The starting design is a 70-residue minibinder with three helices, set against a largely helical surface of its target, a transcription elongation factor GreA/GreB C-terminal domain-containing protein. All structures and binding effects described here are inferred by computation, not observed.

Target sequence: MLARVLSYCNSASCFNHRLFQCQQHRVLQHPLLLSELMHRFEQLQRRASRIHPLAEVGSEITVRQVLSHGRAGKALTFQLVEPSRANPDRGQISYLSPIGLASLALPLGAEFSVFLGANESRWRLIALNRKGASNE

Starting design: SAEEIVEENYRELSRRLMEEPSTAEEMLREFRAFLRRLFRKFEEEGSEEGLRILERIRRVYYGHYRAELQ

Modelled complex:
């Protein structure tokens, strides 16, 4: 019942799930997670040609869950934001959340995994709207 | 131990990053300086354990090895 609600969510209240909750202490206090964040920031800094737009801070992205047998799950649209601007009820998801960190700096079409403990969920970045202004 | 030294220096870095608003560029600069300082320290001390720990962090940072996000 509840797992189906997450995969079928079309409202901002779906973003109360731990996948979308900012985990600033976990990320910034863990050497390997901080390293991953720094790698993604470096990728965003070094994209001189911009041939493939990347999911950056301020971007609105749409991710779709990849289910068993290649079936597509529901799509979720949210804005990647700085931790201080996180508001999951309004679809503003910190890049320090599990799904935010996993999707940061990915190009359109990329598949990625998000882990919550031993539980893996798989996702695909299916839409990426360019960052307008960082303060939008 | 080398792990304790890394963890202690990392806590100091993390504390600074959380106390002040920083741009991604500023965070990158601080992180690179952190790696450089510890790499030099462990080389000077001959700490193979320390260098091994830093190499794993370096590999994640340069994208040669992805840490699982848990």
């Amino acid at each position: 019942m509840l797992a189906r609600v997450l995969s079928y969510c079309n409202s901002a209240s779906c973003f109360n799930h731990r996948l979308f909750q900012c985990q600033q202490h976990r990320v910034l206090q863990h050497p390997l997670l901080l390293s991953e964040l720094m790698h993604r920031f470096e990728q965003l800094q070094r994209r001189a040609s911009r041939i493939h737009p990347l999911a950056e801070v301020g971007s609105e992205i749409t991710v779709r869950q990849v289910l068993s047998h290649g079936r597509a799950g529901k799509a979720l649209t949210f804005q990647l934001v700085e931790p201080s601007r996180a508001n999951p009820d309004r679809g503003q998801i910190s890049y320090l959340s599990p799904i935010g960190l996993a999707s940061l700096a990915l190009p359109l079409g990329a598949e990625f995994s998000v882990f919550l403990g031993a539980n893996e969920s798989r996702w695909r970045l299916i839409a990426l709207n360019r960052k307008g202004a960082s303060n939008e | 131990s080398a792990e304790e030294i890394v963890e202690e220096n990392y806590r100091e870095l993390s504390r600074r990053l959380m106390e002040e608003p920083s741009t991604a560029e500023e965070m990158l600069r601080e992180f690179r300086a952190f790696l450089r300082r510890l790499f030099r320290k462990f080389e000077e001390e001959g700490s193979e354990e320390g260098l091994r720990i830093l190499e794993r962090i370096r590999r994640v940072y340069y994208g040669h090895y992805r840490a699982e996000l848990q």

The binder's first helix lies against target residues from Q24 to L34. Its second covers the target's M38 and F41 and forms a salt bridge with E42, while its third meets the target's P31, L32, S35, E36 and H39.

Each variant is compared with the baseline, the best design so far. Changes are always in the binder, and the residues they are said to touch are the target's.

What happens when L13Q and R32H are made together? L13 grazes L34, and R32 makes the salt bridge with E42. Predicted affinity is far lower, and no reliable pose emerges. Histidine is shorter than arginine and mostly uncharged, so a lost salt bridge is plausible, but L13Q may share the blame.

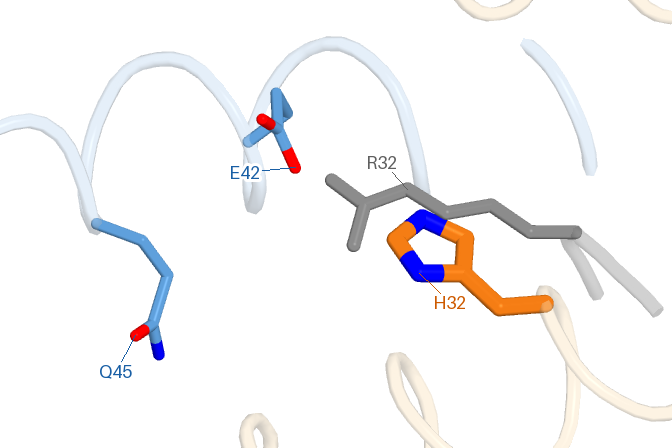
R32H near the target's E42 and Q45, with the old side chain gray, the new one orange and target residues blue. Throughout, dashed lines are the polar contacts of just the one model drawn; the description keeps to bonds found in a majority of the models.

How does S14A fare? S14, in the first helix, rests on the target's L28 and hydrogen-bonds to its backbone. The variant is predicted to bind better and becomes the baseline. A14 packs against Q29 without that bond. Alanine's preference for helices may outweigh the lost polar contact.

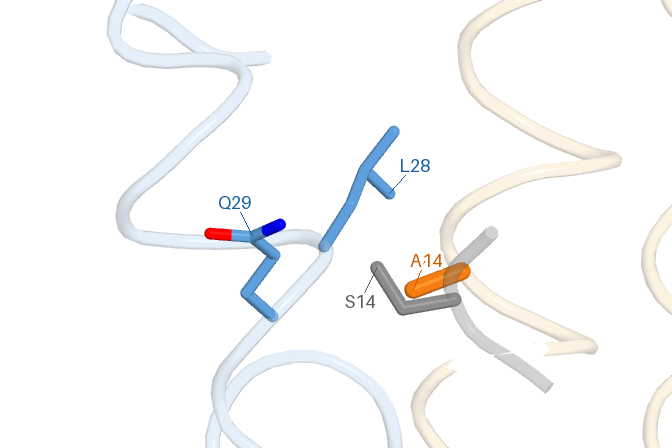
S14A beside the target's L28 and Q29.

What does E68Y do in the binder's tail? E68 has no lasting contact with the target. The modelled interaction gets much weaker, with no dependable pose. Contacts cannot explain this, though a large aromatic ring might encourage competing arrangements.

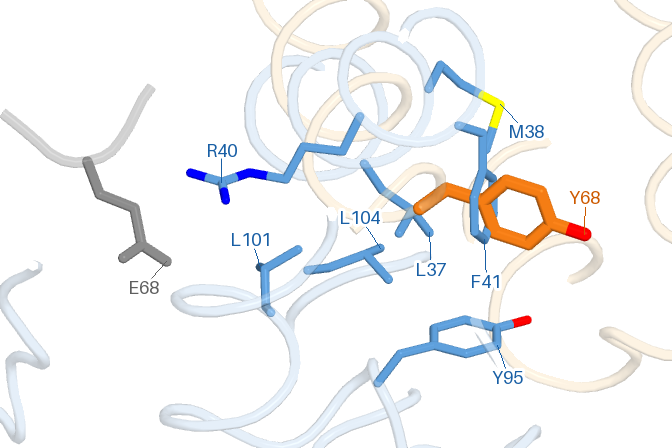
E68Y, laid onto the earlier design's pose, with target residues including R40, F41 and Y95.

What about L17E with Y61M? L17 brushes the target's L28 and L34, while Y61, in the third helix, packs against M38 and H39 and hydrogen-bonds to H39 and E42. The pair is strongly disfavored by the calculation, which cannot place the binder with confidence. Either a charge beside leucines or the loss of tyrosine's ring and hydroxyl could be responsible.

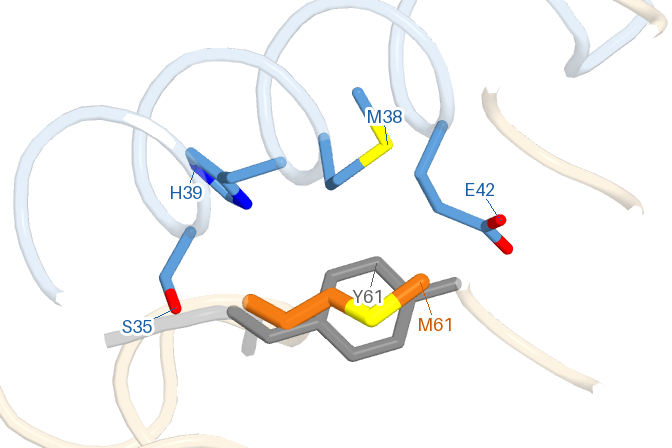
Y61M among the target's S35, M38, H39 and E42.

How does the second helix respond to A24I and F31M? A24 touches F41, and F31 lies across L34, S35 and M38. This variant is predicted to bind far worse and has no trustworthy pose. Isoleucine may crowd F41, or methionine may fill the ring's space poorly; the effects cannot be separated.

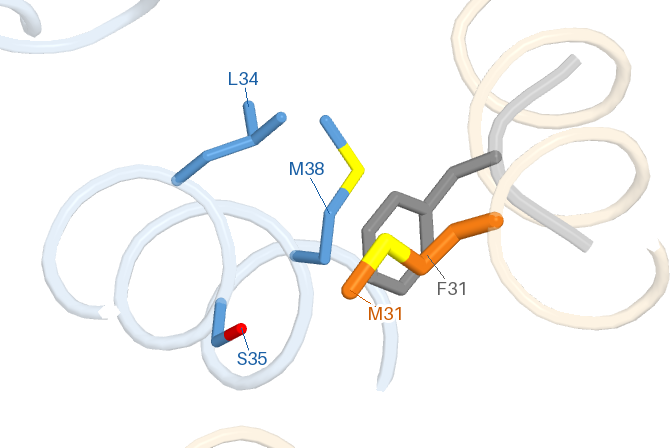
F31M against the target's L34, S35 and M38.

What follows from M18N? M18, in the first helix, packs against Q24, H25, L28 and Q29, and its backbone hydrogen-bonds to Q24. Predicted affinity drops sharply, and the pose becomes uncertain. Asparagine may be too short to cover this patch, and it is also a poor helix former.

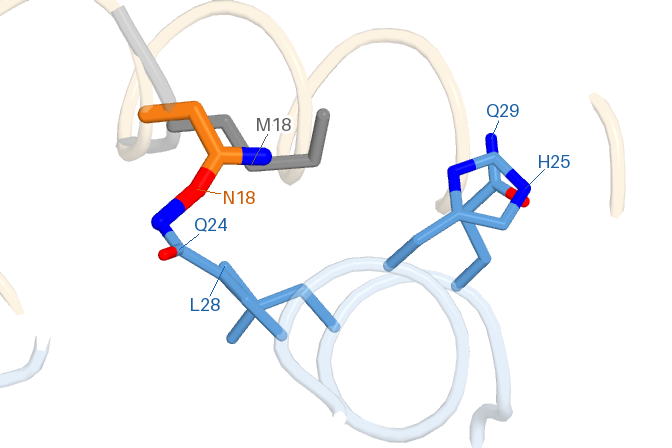
M18N with the target's Q24, H25, L28 and Q29.

Where does Y10Q lead? Y10, also in the first helix, hydrogen-bonds to the backbone of the target's L28, Q29 and H30, and packs on those residues, P31 and L34. The modelled interaction gets much stronger, and this variant is the new baseline. Q10 keeps the bond to L28 and the packing on Q29 and P31, while the backbone of the binder's I57 gains a hydrogen bond to S35. A slimmer side chain that still bonds to exposed backbone may let the binder settle better, even though it touches less.

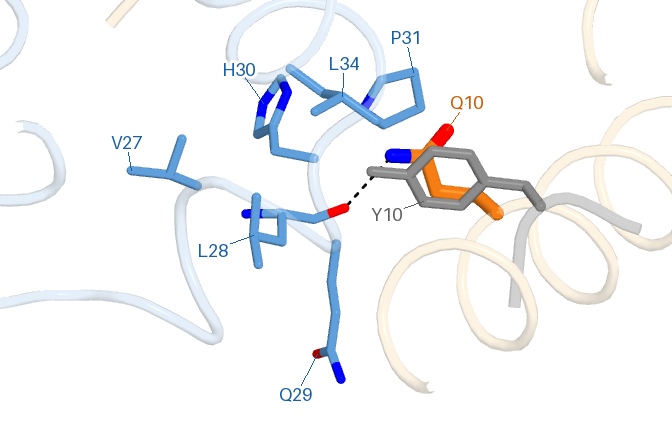
Y10Q along the target's V27 to P31 and L34.

What do Q10F and M27I do together? Q10 makes the contacts just described, and M27, in the second helix, packs on M38 and F41. Predicted affinity is lower. F10 touches P31 and L34 but cannot hydrogen-bond through its side chain, I27 reaches only M38, and the binder's I57 loses its bond to S35. Either change could account for the decline.

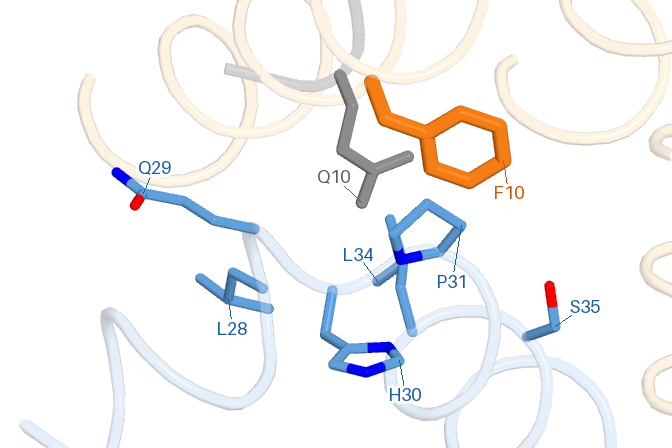
Q10F near the target's L28, Q29, P31 and L34.

How does the third helix take V60Q and Y61K? V60 sits on S35 and E36, and Y61 engages M38, H39 and E42. The calculation strongly disfavors this variant. The pose shifts, Q60 only skims H39, K61 finds no steady partner, and the binder's Q10 leaves Q29. Flexible polar side chains apparently cannot replace the packing of the original pair.

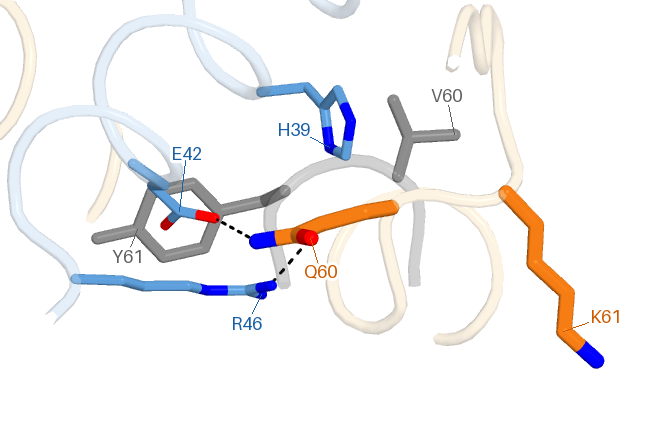
V60Q and Y61K near the target's H39, E42 and R46, with the old binder laid onto the new pose.

What is the effect of M27L alone? M27 rests against M38 and F41. The variant is predicted to bind worse. L27 touches the same residues, so the contacts offer no explanation. Unbranched methionine may simply fit better, which would also agree with the isoleucine variant.

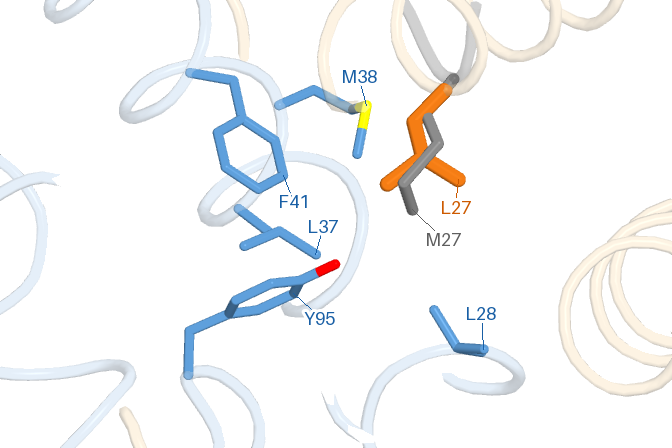
M27L with target residues including L37, M38 and F41.

What comes of M18F with I57D? M18 covers the target's Q24, H25 and L28, while I57 packs on P31 and bonds through its backbone to S35. The modelled interaction weakens greatly. F18 now touches Q24, L34, L37 and L96, D57 scarcely reaches P31 and L32, and the binder's Q10 and A14 both lose Q29, despite new packing elsewhere. The ring may displace the first helix, or aspartate may suit the nonpolar patch poorly.

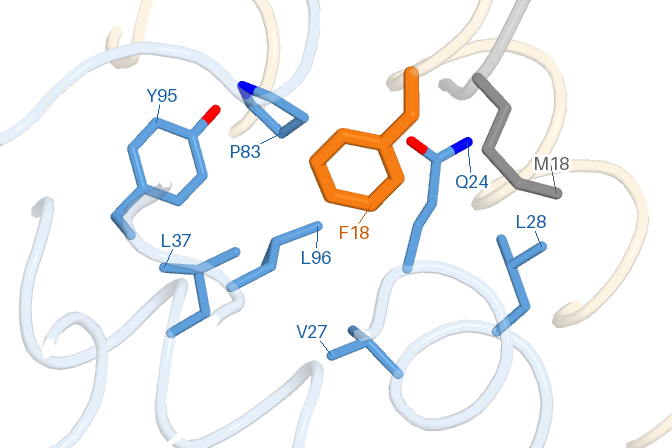
M18F with target residues including Q24, L37 and L96.

And I57L with Q70M? I57 contacts P31 and S35, while Q70, at the tip of the tail, grazes R26 and F115. Predicted affinity is about the same, so the baseline stays. L57 packs on P31 and L32 without the bond to S35, and M70 makes no persistent contact. That bond therefore seems dispensable when nonpolar packing remains.

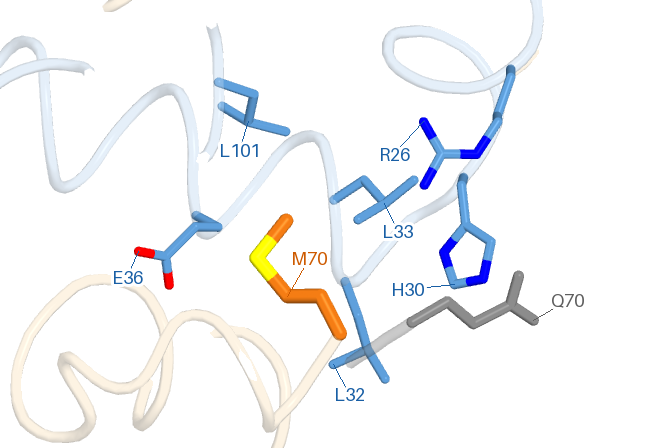
Q70M with target residues including R26, H30 and L33.

How do L28I and Y62K fare? The binder's L28, in the second helix, packs on M38, F41 and E42, and Y62 only brushes H39. The pair is favored by the calculation and carried forward. I28 keeps F41 and E42, K62 still just brushes H39, and the binder's R56 gains packing on L32. A subtle reseating may help, but neither change can be credited alone.

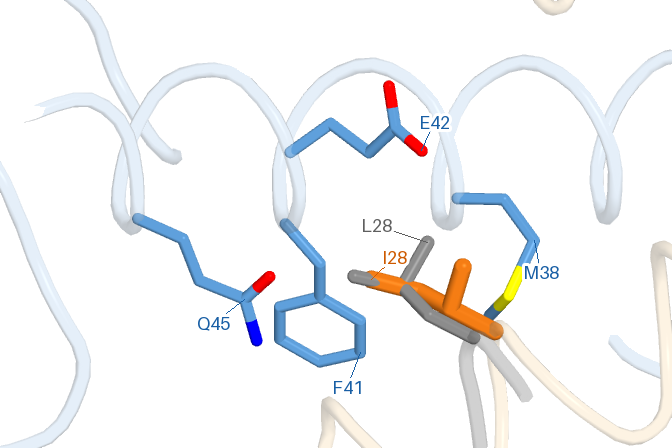
L28I beside the target's M38, F41, E42 and Q45.

What happens with E68P? In this baseline, E68 lightly touches L33 and F115. The modelled interaction is essentially unchanged, and proline is not adopted. P68 still grazes L33. Glutamate thus seems unnecessary here, and the earlier result probably reflects something particular to tyrosine.

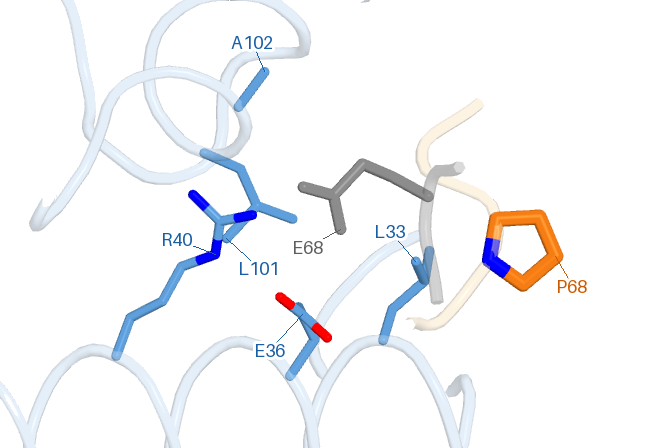
E68P near the target's L33, E36 and R40.

What results from Y61G and A67Y? Y61 packs on M38, H39 and E42 and hydrogen-bonds to the latter two. A67, in the tail, touches L32 and L33, and its backbone bonds to E36. Predicted affinity is much lower. The binder moves, leaving G61 barely against E36 and Y67 on L33 and P98, while its Q10 and R56 lose contacts. Removing one ring could empty an anchoring site, and adding the other could pry the tail out of place.

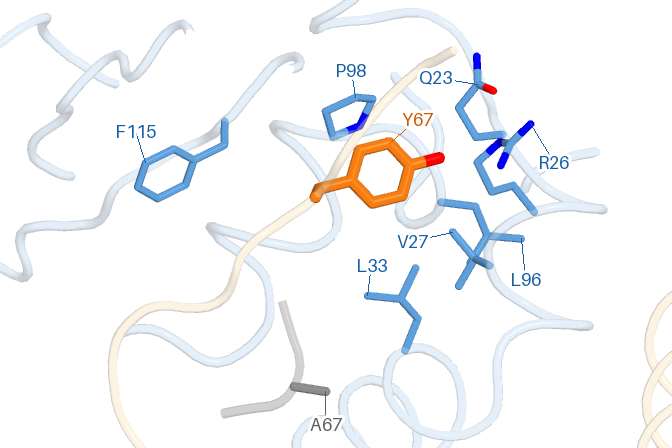
A67Y with target residues including L33 and P98, the old binder laid onto the new pose.

What about M18Q with F34Y? M18 lies on the target's Q24, H25 and L28, and the binder's F34 has no regular contact. The variant is predicted to bind about as well, and the baseline stands. Q18 still packs on Q24 and L28, while Y34 stays clear of the target. Given the asparagine result, length and helix preference may matter more at position 18 than a nonpolar character.

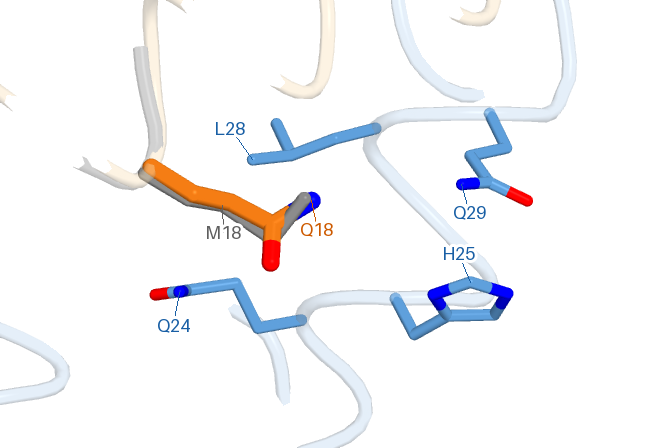
M18Q with the target's Q24, H25, L28 and Q29.

What does T23S do? T23 sits in the loop between the first two helices, without steady target contact. The calculation shows no real preference, so threonine stays. S23 also remains off the interface, which probably explains the tolerance. The binder's R66 gains a salt bridge with E36, to no evident benefit.

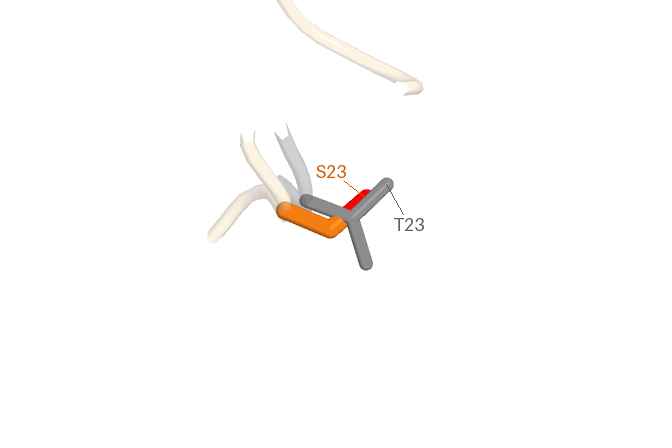
T23S, with no target residue close enough to be drawn.

The best design overall carries Y10Q, S14A, L28I and Y62K. It is predicted to bind far better than the starting design, and its interface is modelled with confidence.

Final design: SAEEIVEENQRELARRLMEEPSTAEEMIREFRAFLRRLFRKFEEEGSEEGLRILERIRRVYKGHYRAELQ

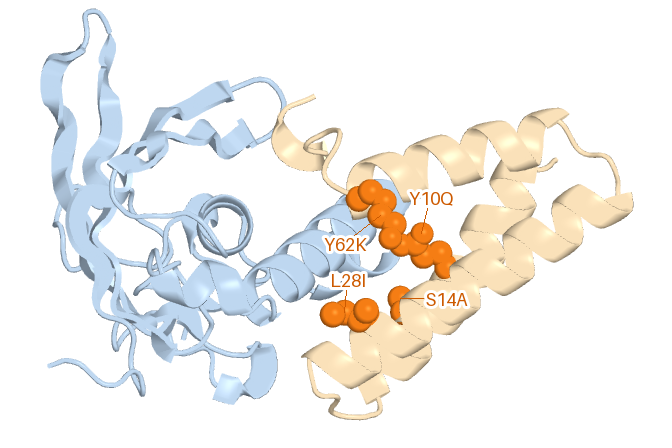
The whole final complex, with the target pale blue, the binder pale orange and side chains that differ from the start as orange spheres.

Against the target's Q24 to P31 stretch, the predictions favor a slim hydrogen-bonding glutamine at binder position 10, a small alanine at 14, and a long, flexible methionine or glutamine at 18. Over the target's L34, M38 and F41, they favor nonpolar packing from binder A24, M27, I28 and F31, with binder R32 pairing with the target's E42. In the third helix, they favor isoleucine or leucine at 57 against the target's P31, valine at 60, and tyrosine at 61 against its M38, H39 and E42.

The clearest things to avoid, according to the calculation, are asparagine at binder position 18, leucine at 27 and tyrosine at 68. Replacing binder F31, R32 or Y61, enlarging A24 or A67, or putting acids at 17 or 57 also looks risky, though that evidence comes only from paired changes.